# Designing a minibinder against a PemK/MazF family toxin

The surface that this binder covers is formed by two helical stretches of the target, where alanine, leucine and proline lie alongside charged and polar side chains. The target is a PemK/MazF family toxin from a type II toxin-antitoxin system of Actinomycetes, and the binder is a three-helix miniprotein of 84 residues. All structures and binding effects described here are computed, not measured.

Target sequence: MSDIARGQVWDYRGISHTRRVLVVSTDALNDAGYPVIVEVTSIQPGNPALKLLSVDLGPQLGGYARSRSIADADPKRFELLIGTAPAHLMDQVDAALRAALAL

Starting binder: NELEERLYESLISSYIDRFERDLEELERRERRAGGSSNYFAERYYLAERRRNIDQWFASFLSTVNESPELRRVYERIIRERARQ

Folding the sequences together gives this model.
Amino acid sequence: MSDIARGQVWDYRGISHTRRVLVVSTDALNDAGYPVIVEVTSIQPGNPALKLLSVDLGPQLGGYARSRSIADADPKRFELLIGTAPAHLMDQVDAALRAALAL
Amino acid sequence: NELEERLYESLISSYIDRFERDLEELERRERRAGGSSNYFAERYYLAERRRNIDQWFASFLSTVNESPELRRVYERIIRERARQ
Repeated sequence: MSDIARGQVWDYRGISHTRRVLVVSTDALNDAGYPVIVEVTSIQPGNPALKLLSVDLGPQLGGYARSRSIADADPKRFELLIGTAPAHLMDQVDAALRAALAL
Repeated sequence: NELEERLYESLISSYIDRFERDLEELERRERRAGGSSNYFAERYYLAERRRNIDQWFASFLSTVNESPELRRVYERIIRERARQ
């Protein structure tokens, strides 16, 4: 059973440094060990298009989910659970992902 | 410039389309709930779903209204859609 769930923000052990990530994958993928993430950054989006592709999760969750920064993730590298984004913010992330991916 | 305008139009249109799709799905579920044995629980879920849809669209509108470039494109799109 995986502790990793959609909507969670984690400190993630990257190759060269710790990254802040938001889990966007379904429960089925997470339980199977195939989580998909987007990067979370404190850096504000710098232009209008990036503002539409970024979701403000708030300072407690580490800033902005960059919906175009999508990656698979290694479940063994999830180190510290920071918190969980509420459903309306996850809906906003979904809208941004659809906009970025033409879904 | 033209490339930026096309990008803004694409992103904004996607948000509006998603909002309309979410509302259509909510309406479909409301129709099905009328015949459901879990009527009251389903009605509560659908009310929460509607709040979430409204909240994320409000967040989108806030972002649009903070940027003159996005606001101009948004207003053009809404005007064009209203003519249909």

Each variant is made from, and compared with, the best design so far. Substitutions always refer to the binder.

## The helix 1 contact face and outlying positions

What does Leu11Phe + Ile53Thr + Leu70Phe do to the starting design?

Prediction: A large loss of affinity. Binder Leu11 originally rests against target Ala49, Leu52, Leu53 and Ala99, and binder Leu70 against target Pro48 and Leu52, while binder Ile53 has no stable contact. The variant cannot be placed reliably on the target. The rings may crowd the interface and threonine may weaken the helical bundle, but these effects are not separated here.

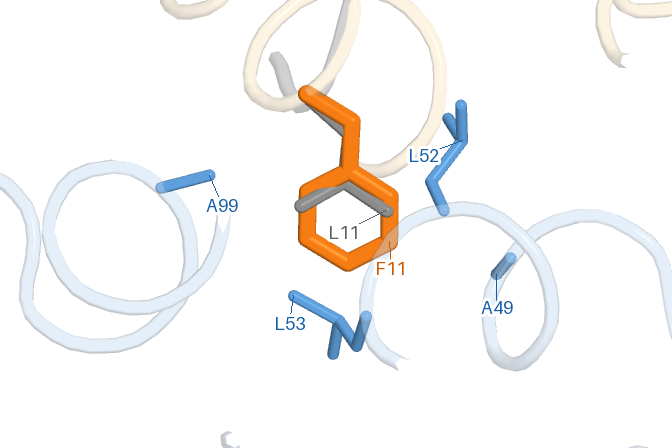
Leu11Phe, with the old side chain in gray, the new one in orange, and target Ala49, Leu52, Leu53 and Ala99 in blue. Each close-up shows one of several predicted models, with close polar atoms joined by dashes; the text goes by what most predictions agree on, which may be fewer bonds.

How does Ile77Thr, in helix 3, fare?

Prediction: The substitution is predicted to be neutral. Neither side chain makes lasting contact with the target, which may be why a smaller, more polar residue is tolerated.

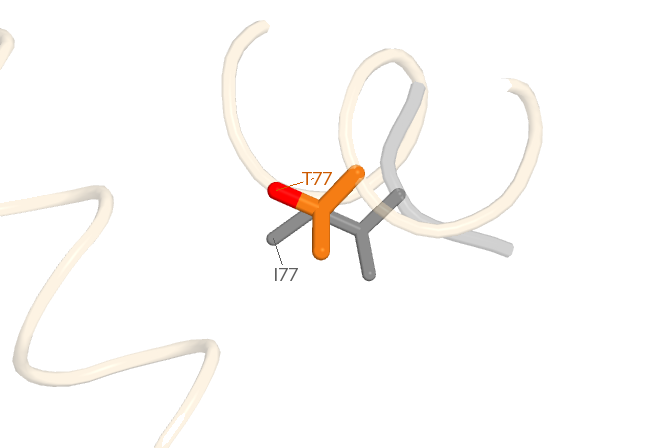
Ile77Thr, with no target residue near enough to be drawn.

What follows from Gly35Leu, in helix 1?

Prediction: Predicted affinity is essentially unchanged. Leucine adds a hydrophobic side chain, but like the glycine it finds no steady partner on the target.

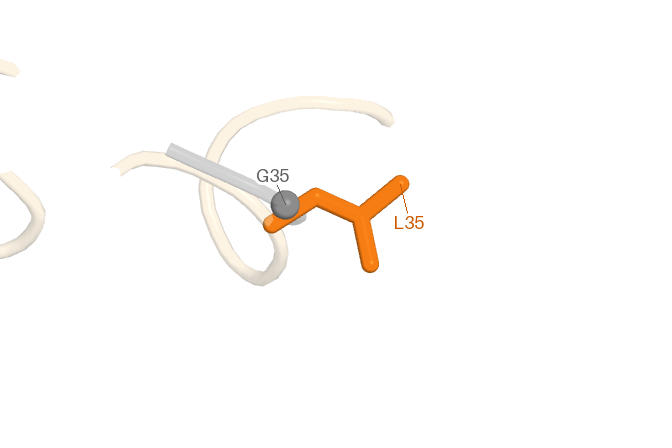
Gly35Leu, with no target residue within drawing range.

## Around target Pro48 and Ala49

What is the effect of Glu69Trp, in helix 3?

Prediction: The predicted effect is negative. Binder Glu69 only grazes target Pro48, yet with tryptophan no dependable binding arrangement emerges. So marginal a contact does not explain the result.

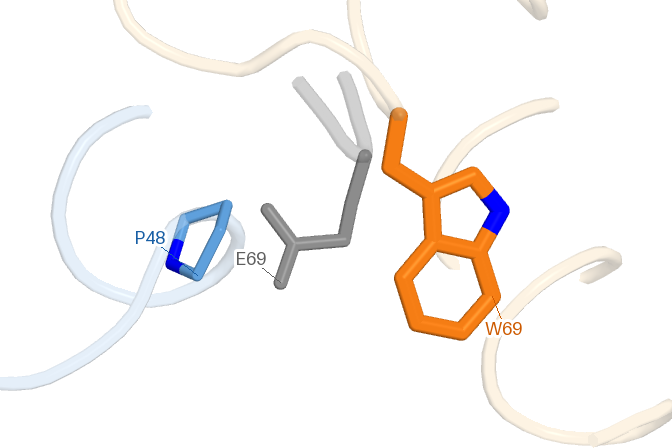
Glu69Trp beside target Pro48.

How does the design respond to Leu7Phe, early in helix 1?

Prediction: The modelled interface deteriorates. Binder Leu7 lies against target Ala49, whereas the phenylalanine variant has no clear placement. Both residues are hydrophobic, so the likelier difficulty is the size and flat shape of the ring.

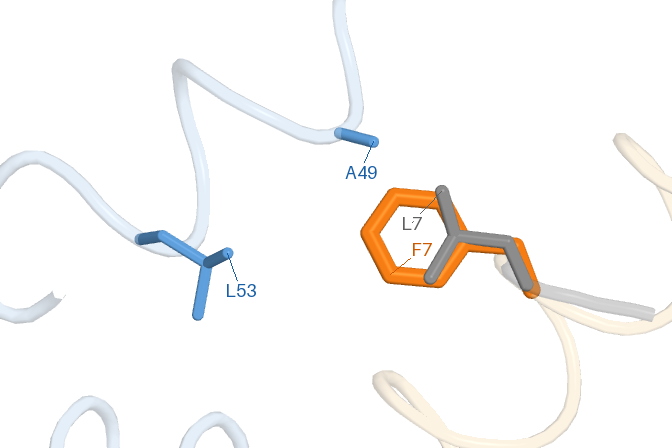
Leu7Phe with target Ala49 and Leu53.

What does Leu70Phe do on its own?

Prediction: It brings a predicted loss. Leucine fits against target Pro48 and Leu52, and with phenylalanine the binder's position becomes uncertain, perhaps because the ring is too bulky. The loss is smaller than for Leu11Phe + Ile53Thr + Leu70Phe, suggesting that at least one of the other two substitutions adds to the damage there.

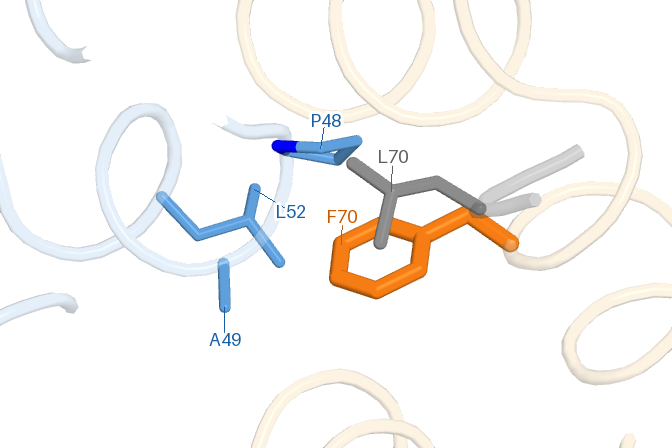
Leu70Phe with target Pro48, Ala49 and Leu52.

What comes of Leu7Tyr + Leu11Val + Gln55Tyr?

Prediction: Predicted affinity is lower. Binder Tyr7 keeps the contact with target Ala49, adds a hydrogen bond to its backbone and reaches target Leu53. However, the shorter Val11 gives up target Ala49 and Leu53, retaining Leu52 and Ala99. In helix 2, binder Tyr55 touches target His88 without the hydrogen bond that glutamine makes. These losses plausibly outweigh the new contacts, though no substitution is tested alone.

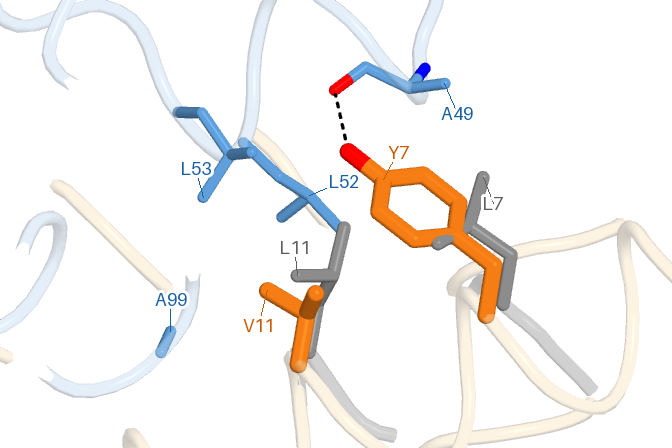
Leu11Val and Leu7Tyr with target Ala49, Leu52, Leu53 and Ala99.

## Target Leu52 and the helices around it

What happens with Asn1Ser + Tyr15Asn + Asn52His?

Prediction: The combination is predicted to be strongly deleterious. Binder Tyr15, in helix 1, spans both target stretches, hydrogen bonding to the backbone of target Leu52 and lying against Leu52, Ala95, Ala96 and Ala99. Binder Asn52 touches target His88, and binder Asn1 has no regular partner. The variant yields no trustworthy complex. Asparagine is probably too short to replace the tyrosine, although the three changes are not separated here.

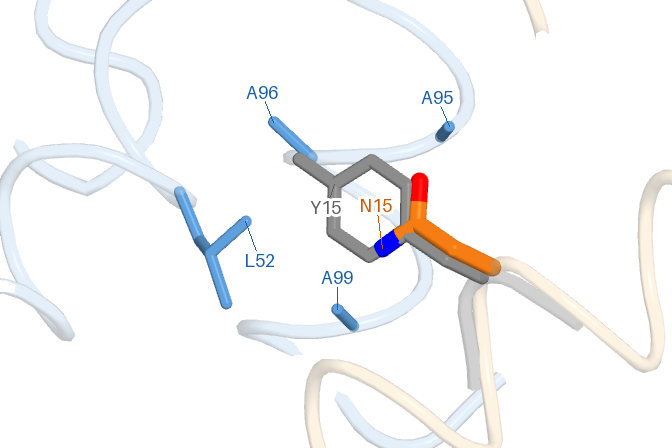
Tyr15Asn with target Leu52, Ala95, Ala96 and Ala99.

How does Glu48Gln + Phe60Ile + Thr63Ile, all in helix 2, compare?

Prediction: A large predicted gain makes this the best design so far, and all three substitutions are carried forward. Binder Ile60 meets target Leu52, and binder Ile63 meets target Lys51 and Leu52, just as their predecessors do. Binder position 48 has no steady contact before or after. Elsewhere, binder Arg18 gains contact with target Ala95, and binder Arg21 no longer sits near the like-charged target Arg98. Binder Tyr8 loses target Pro48, and binder Gln55 loses its hydrogen bond to target His88.

Replacing threonine's hydroxyl with hydrocarbon may cover target Leu52 better, and isoleucine may fit more closely than the ring at position 60. Reduced charge repulsion could also help, but the credit belongs to the set.

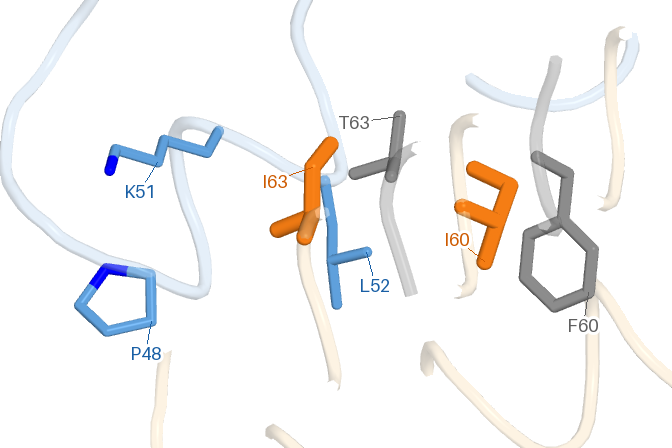
Thr63Ile and Phe60Ile with target Pro48, Lys51 and Leu52.

What does Ile78Met, in helix 3, do to this design?

Prediction: There is no appreciable predicted gain or loss. One hydrophobic residue replaces another, and neither engages the target consistently. Isoleucine stays.

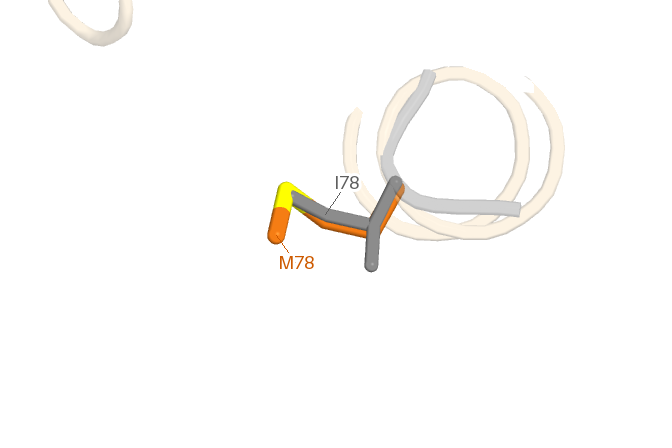
Ile78Met, with no target residue close enough to show.

What is the result of Asn52Trp + Ile60Met + Leu70Tyr?

Prediction: The modelled interface deteriorates sharply. Beforehand, binder Asn52 touches target His88, binder Ile60 touches target Leu52, and binder Leu70 touches target Pro48 and Leu52. Afterwards, no binding geometry is well supported. The result fits the earlier difficulty with a ring at position 70, but the bulky tryptophan and flexible methionine may contribute.

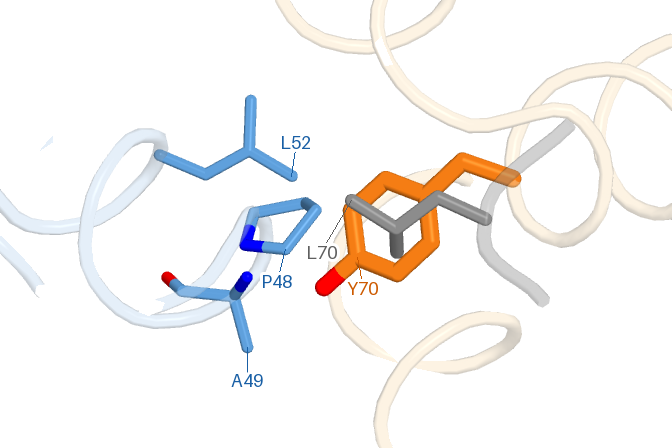
Leu70Tyr with target Pro48, Ala49 and Leu52.

## Helix 1 from target Ala49 to Ala99

How does Tyr8Trp + Ser14Met + Glu66Tyr fare?

Prediction: Predicted affinity is much lower. In the best design so far, binder Tyr8 contacts target Ala49, binder Ser14 contacts target Ala99, and binder Glu66 forms a salt bridge with target Lys51. The variant has no reliable placement. All three side chains grow and tyrosine lacks glutamate's charge, so both crowding and a lost ion pair are possible causes.

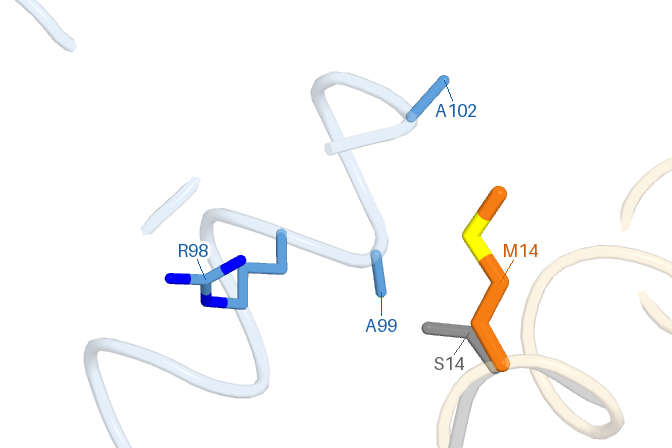
Ser14Met, laid onto the earlier design's pose, with target Arg98, Ala99 and Ala102.

What happens when Tyr8Phe removes the hydroxyl from the ring?

Prediction: The change is predicted to be neutral and is not kept. Phenylalanine preserves the contact with target Ala49, although binder Leu11 loses its own contact with that residue. The hydroxyl appears dispensable.

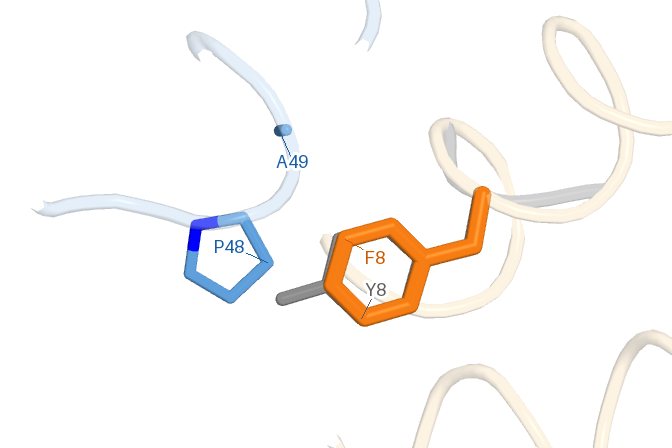
Tyr8Phe with target Pro48 and Ala49.

And when Ser14Ala removes a hydroxyl further along the helix?

Prediction: Here the predicted effect is negative. Alanine still touches target Ala99, but other contacts shift. Binder Arg18 loses its salt bridge with target Asp94 and its contact with Ala95, settling against target Arg98, and binder Ile60 leaves target Leu52. New contacts from binder Tyr8 to target Pro48 and binder Gln55 to target His88 apparently do not compensate. Serine may help set how helix 1 sits.

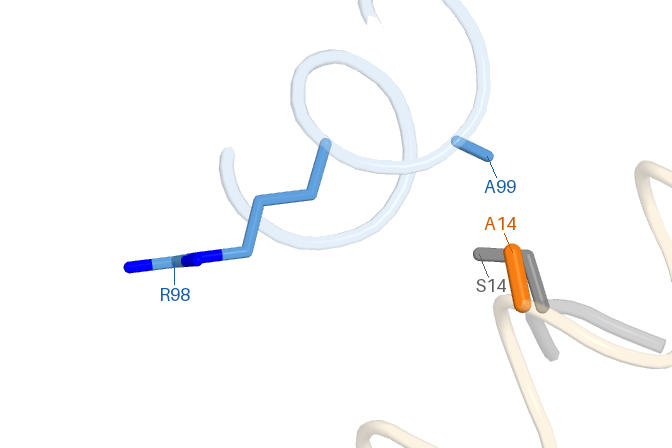
Ser14Ala with target Arg98 and Ala99.

What does Tyr8Val do?

Prediction: It produces a predicted loss. Valine keeps the contact with target Ala49, but binder Leu11, Ile60 and Ser67 lose target Ala49, Leu52 and Pro48, respectively. Meanwhile binder Ile12, Gln55 and Trp56 gain target Leu52, His88 and Asp91, respectively. The smaller side chain may let the binder settle in a less favorable position.

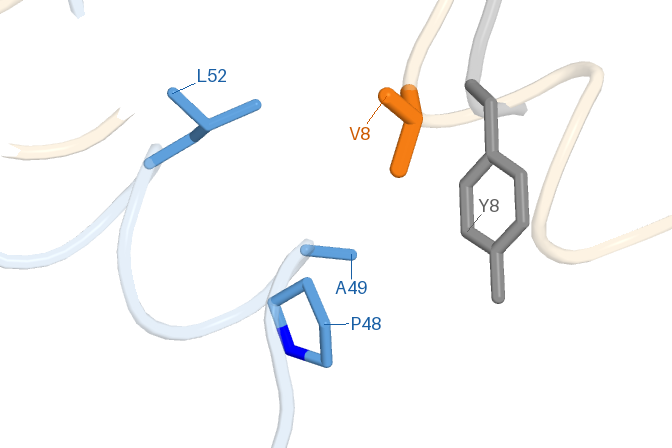
Tyr8Val with target Pro48, Ala49 and Leu52.

What is the effect of Tyr15Lys?

Prediction: The predicted loss is large. Tyrosine supplies a hydrogen bond to the backbone of target Leu52 and a ring against target Leu52, Ala95, Ala96 and Ala99. With lysine, no convincing complex forms in the model. This single substitution shows the importance of position 15, where a flexible, charged side chain probably suits the nonpolar surroundings poorly.

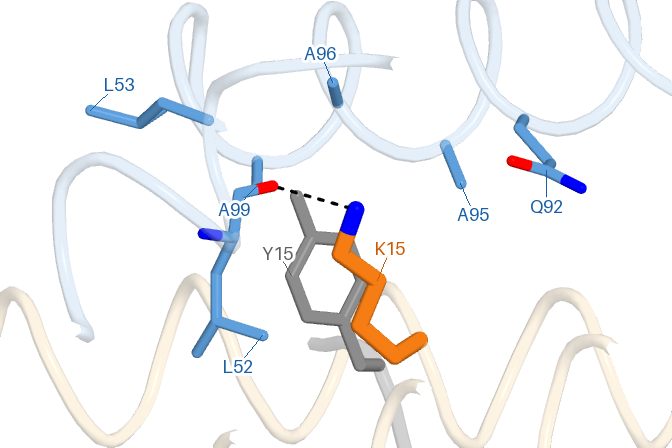
Tyr15Lys with target Leu52, Leu53, Gln92, Ala95, Ala96 and Ala99.

How does the design respond to Tyr8Ile?

Prediction: The substitution is predicted to be deleterious. Isoleucine still meets target Ala49, and binder Ile12 gains target Leu52. However, binder Arg18 trades its Asp94 salt bridge and Ala95 contact on the target for contact with Arg98, which binder Arg21 also approaches. Binder Leu11 loses target Ala49, but that also happens with the neutral Tyr8Phe. Together, the single substitutions suggest that position 8 prefers a six-membered ring to a beta-branched side chain, which is also generally less suited to a helix.

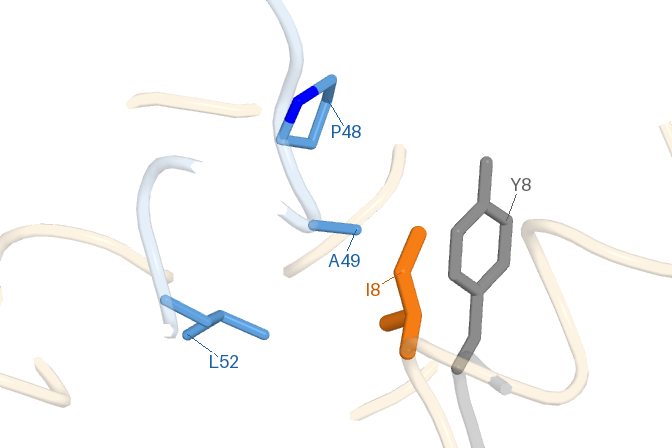
Tyr8Ile with target Pro48, Ala49 and Leu52.

## Target His88 and the central patch

What does Asn52His, in helix 2, do on its own?

Prediction: The modelled interface improves, and this variant becomes the best design so far. Histidine contacts target His88, as asparagine does. Its ring may offer a broader packing surface, though the contacts alone do not explain the gain. Its earlier appearance alongside Tyr15Asn, in the starting design, suggests that a useful substitution can be masked by its companions.

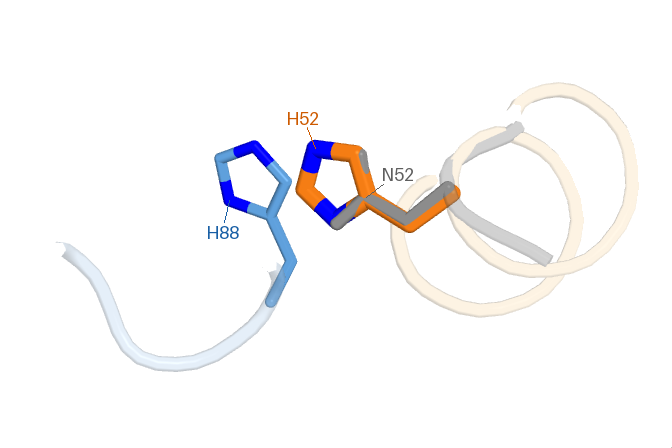
Asn52His beside target His88.

What comes of Leu11Asp + Ser14Asp + Ser67Thr?

Prediction: The predicted effect is strongly negative. Binder Leu11 normally covers target Ala49, Leu52, Leu53 and Ala99, binder Ser14 adjoins target Ala99, and binder Ser67, in a loop, touches target Pro48. The variant's position on the target is unresolved. Burying carboxylates against nonpolar residues is costly and is a likely cause, although a role for the threonine cannot be excluded.

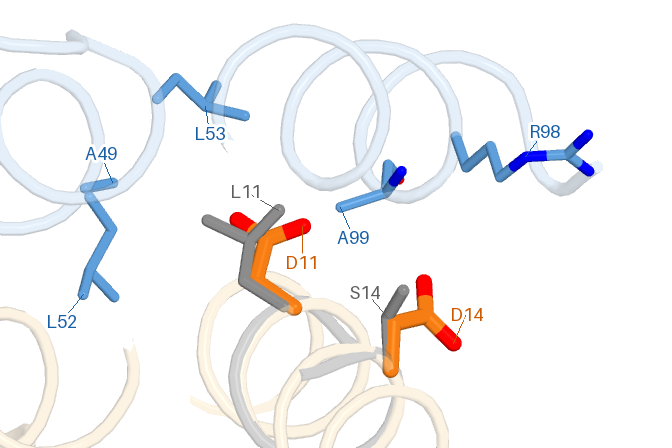
Leu11Asp and Ser14Asp, laid onto the earlier design's pose, with target Ala49, Leu52, Leu53, Arg98 and Ala99.

## The whole interface

The best design overall carries Glu48Gln + Asn52His + Phe60Ile + Thr63Ile. Its predicted affinity is much higher than that of the starting design, and its interface is modelled with confidence.

Final binder: NELEERLYESLISSYIDRFERDLEELERRERRAGGSSNYFAERYYLAQRRRHIDQWFASILSIVNESPELRRVYERIIRERARQ

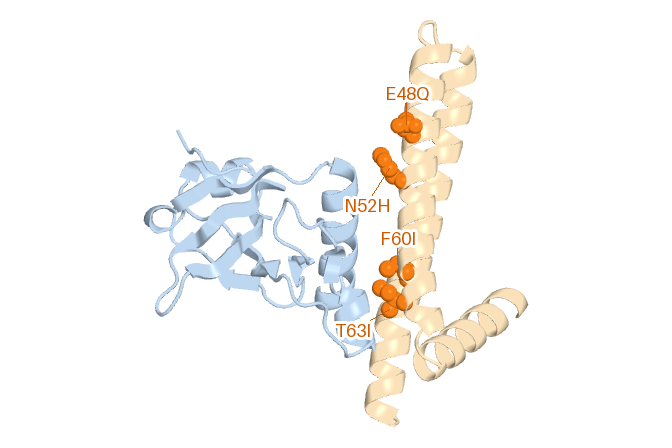
The final complex, with the target in pale blue, the binder in pale orange and the side chains that differ from the start as orange spheres.

The predictions favor closely fitted hydrophobic cover over target Ala49, Leu52, Leu53, Ala95 and Ala99. On the binder, Leu11 and Tyr15 form the center, with the tyrosine also hydrogen bonding to the target backbone. Around them, the favored binder residues are leucine at 7 and 70, tyrosine or phenylalanine at 8, and serine at 14. Isoleucines at 60 and 63 are favored as part of a set with Gln48.

At the polar edge, the predictions favor binder His52 against target His88. The final model also pairs binder Arg18, Arg49 and Glu66 with target Asp94, Asp91 and Lys51, respectively, although none of these binder residues is substituted alone.

The predictions argue against charged side chains at binder positions 11, 14 and 15, with the clearest evidence at 15. They also disfavor aromatic rings at 7 and 70, valine or isoleucine at 8, and tryptophan at 69. The substitutions tried away from the interface, at 35, 77 and 78, leave predicted affinity about the same.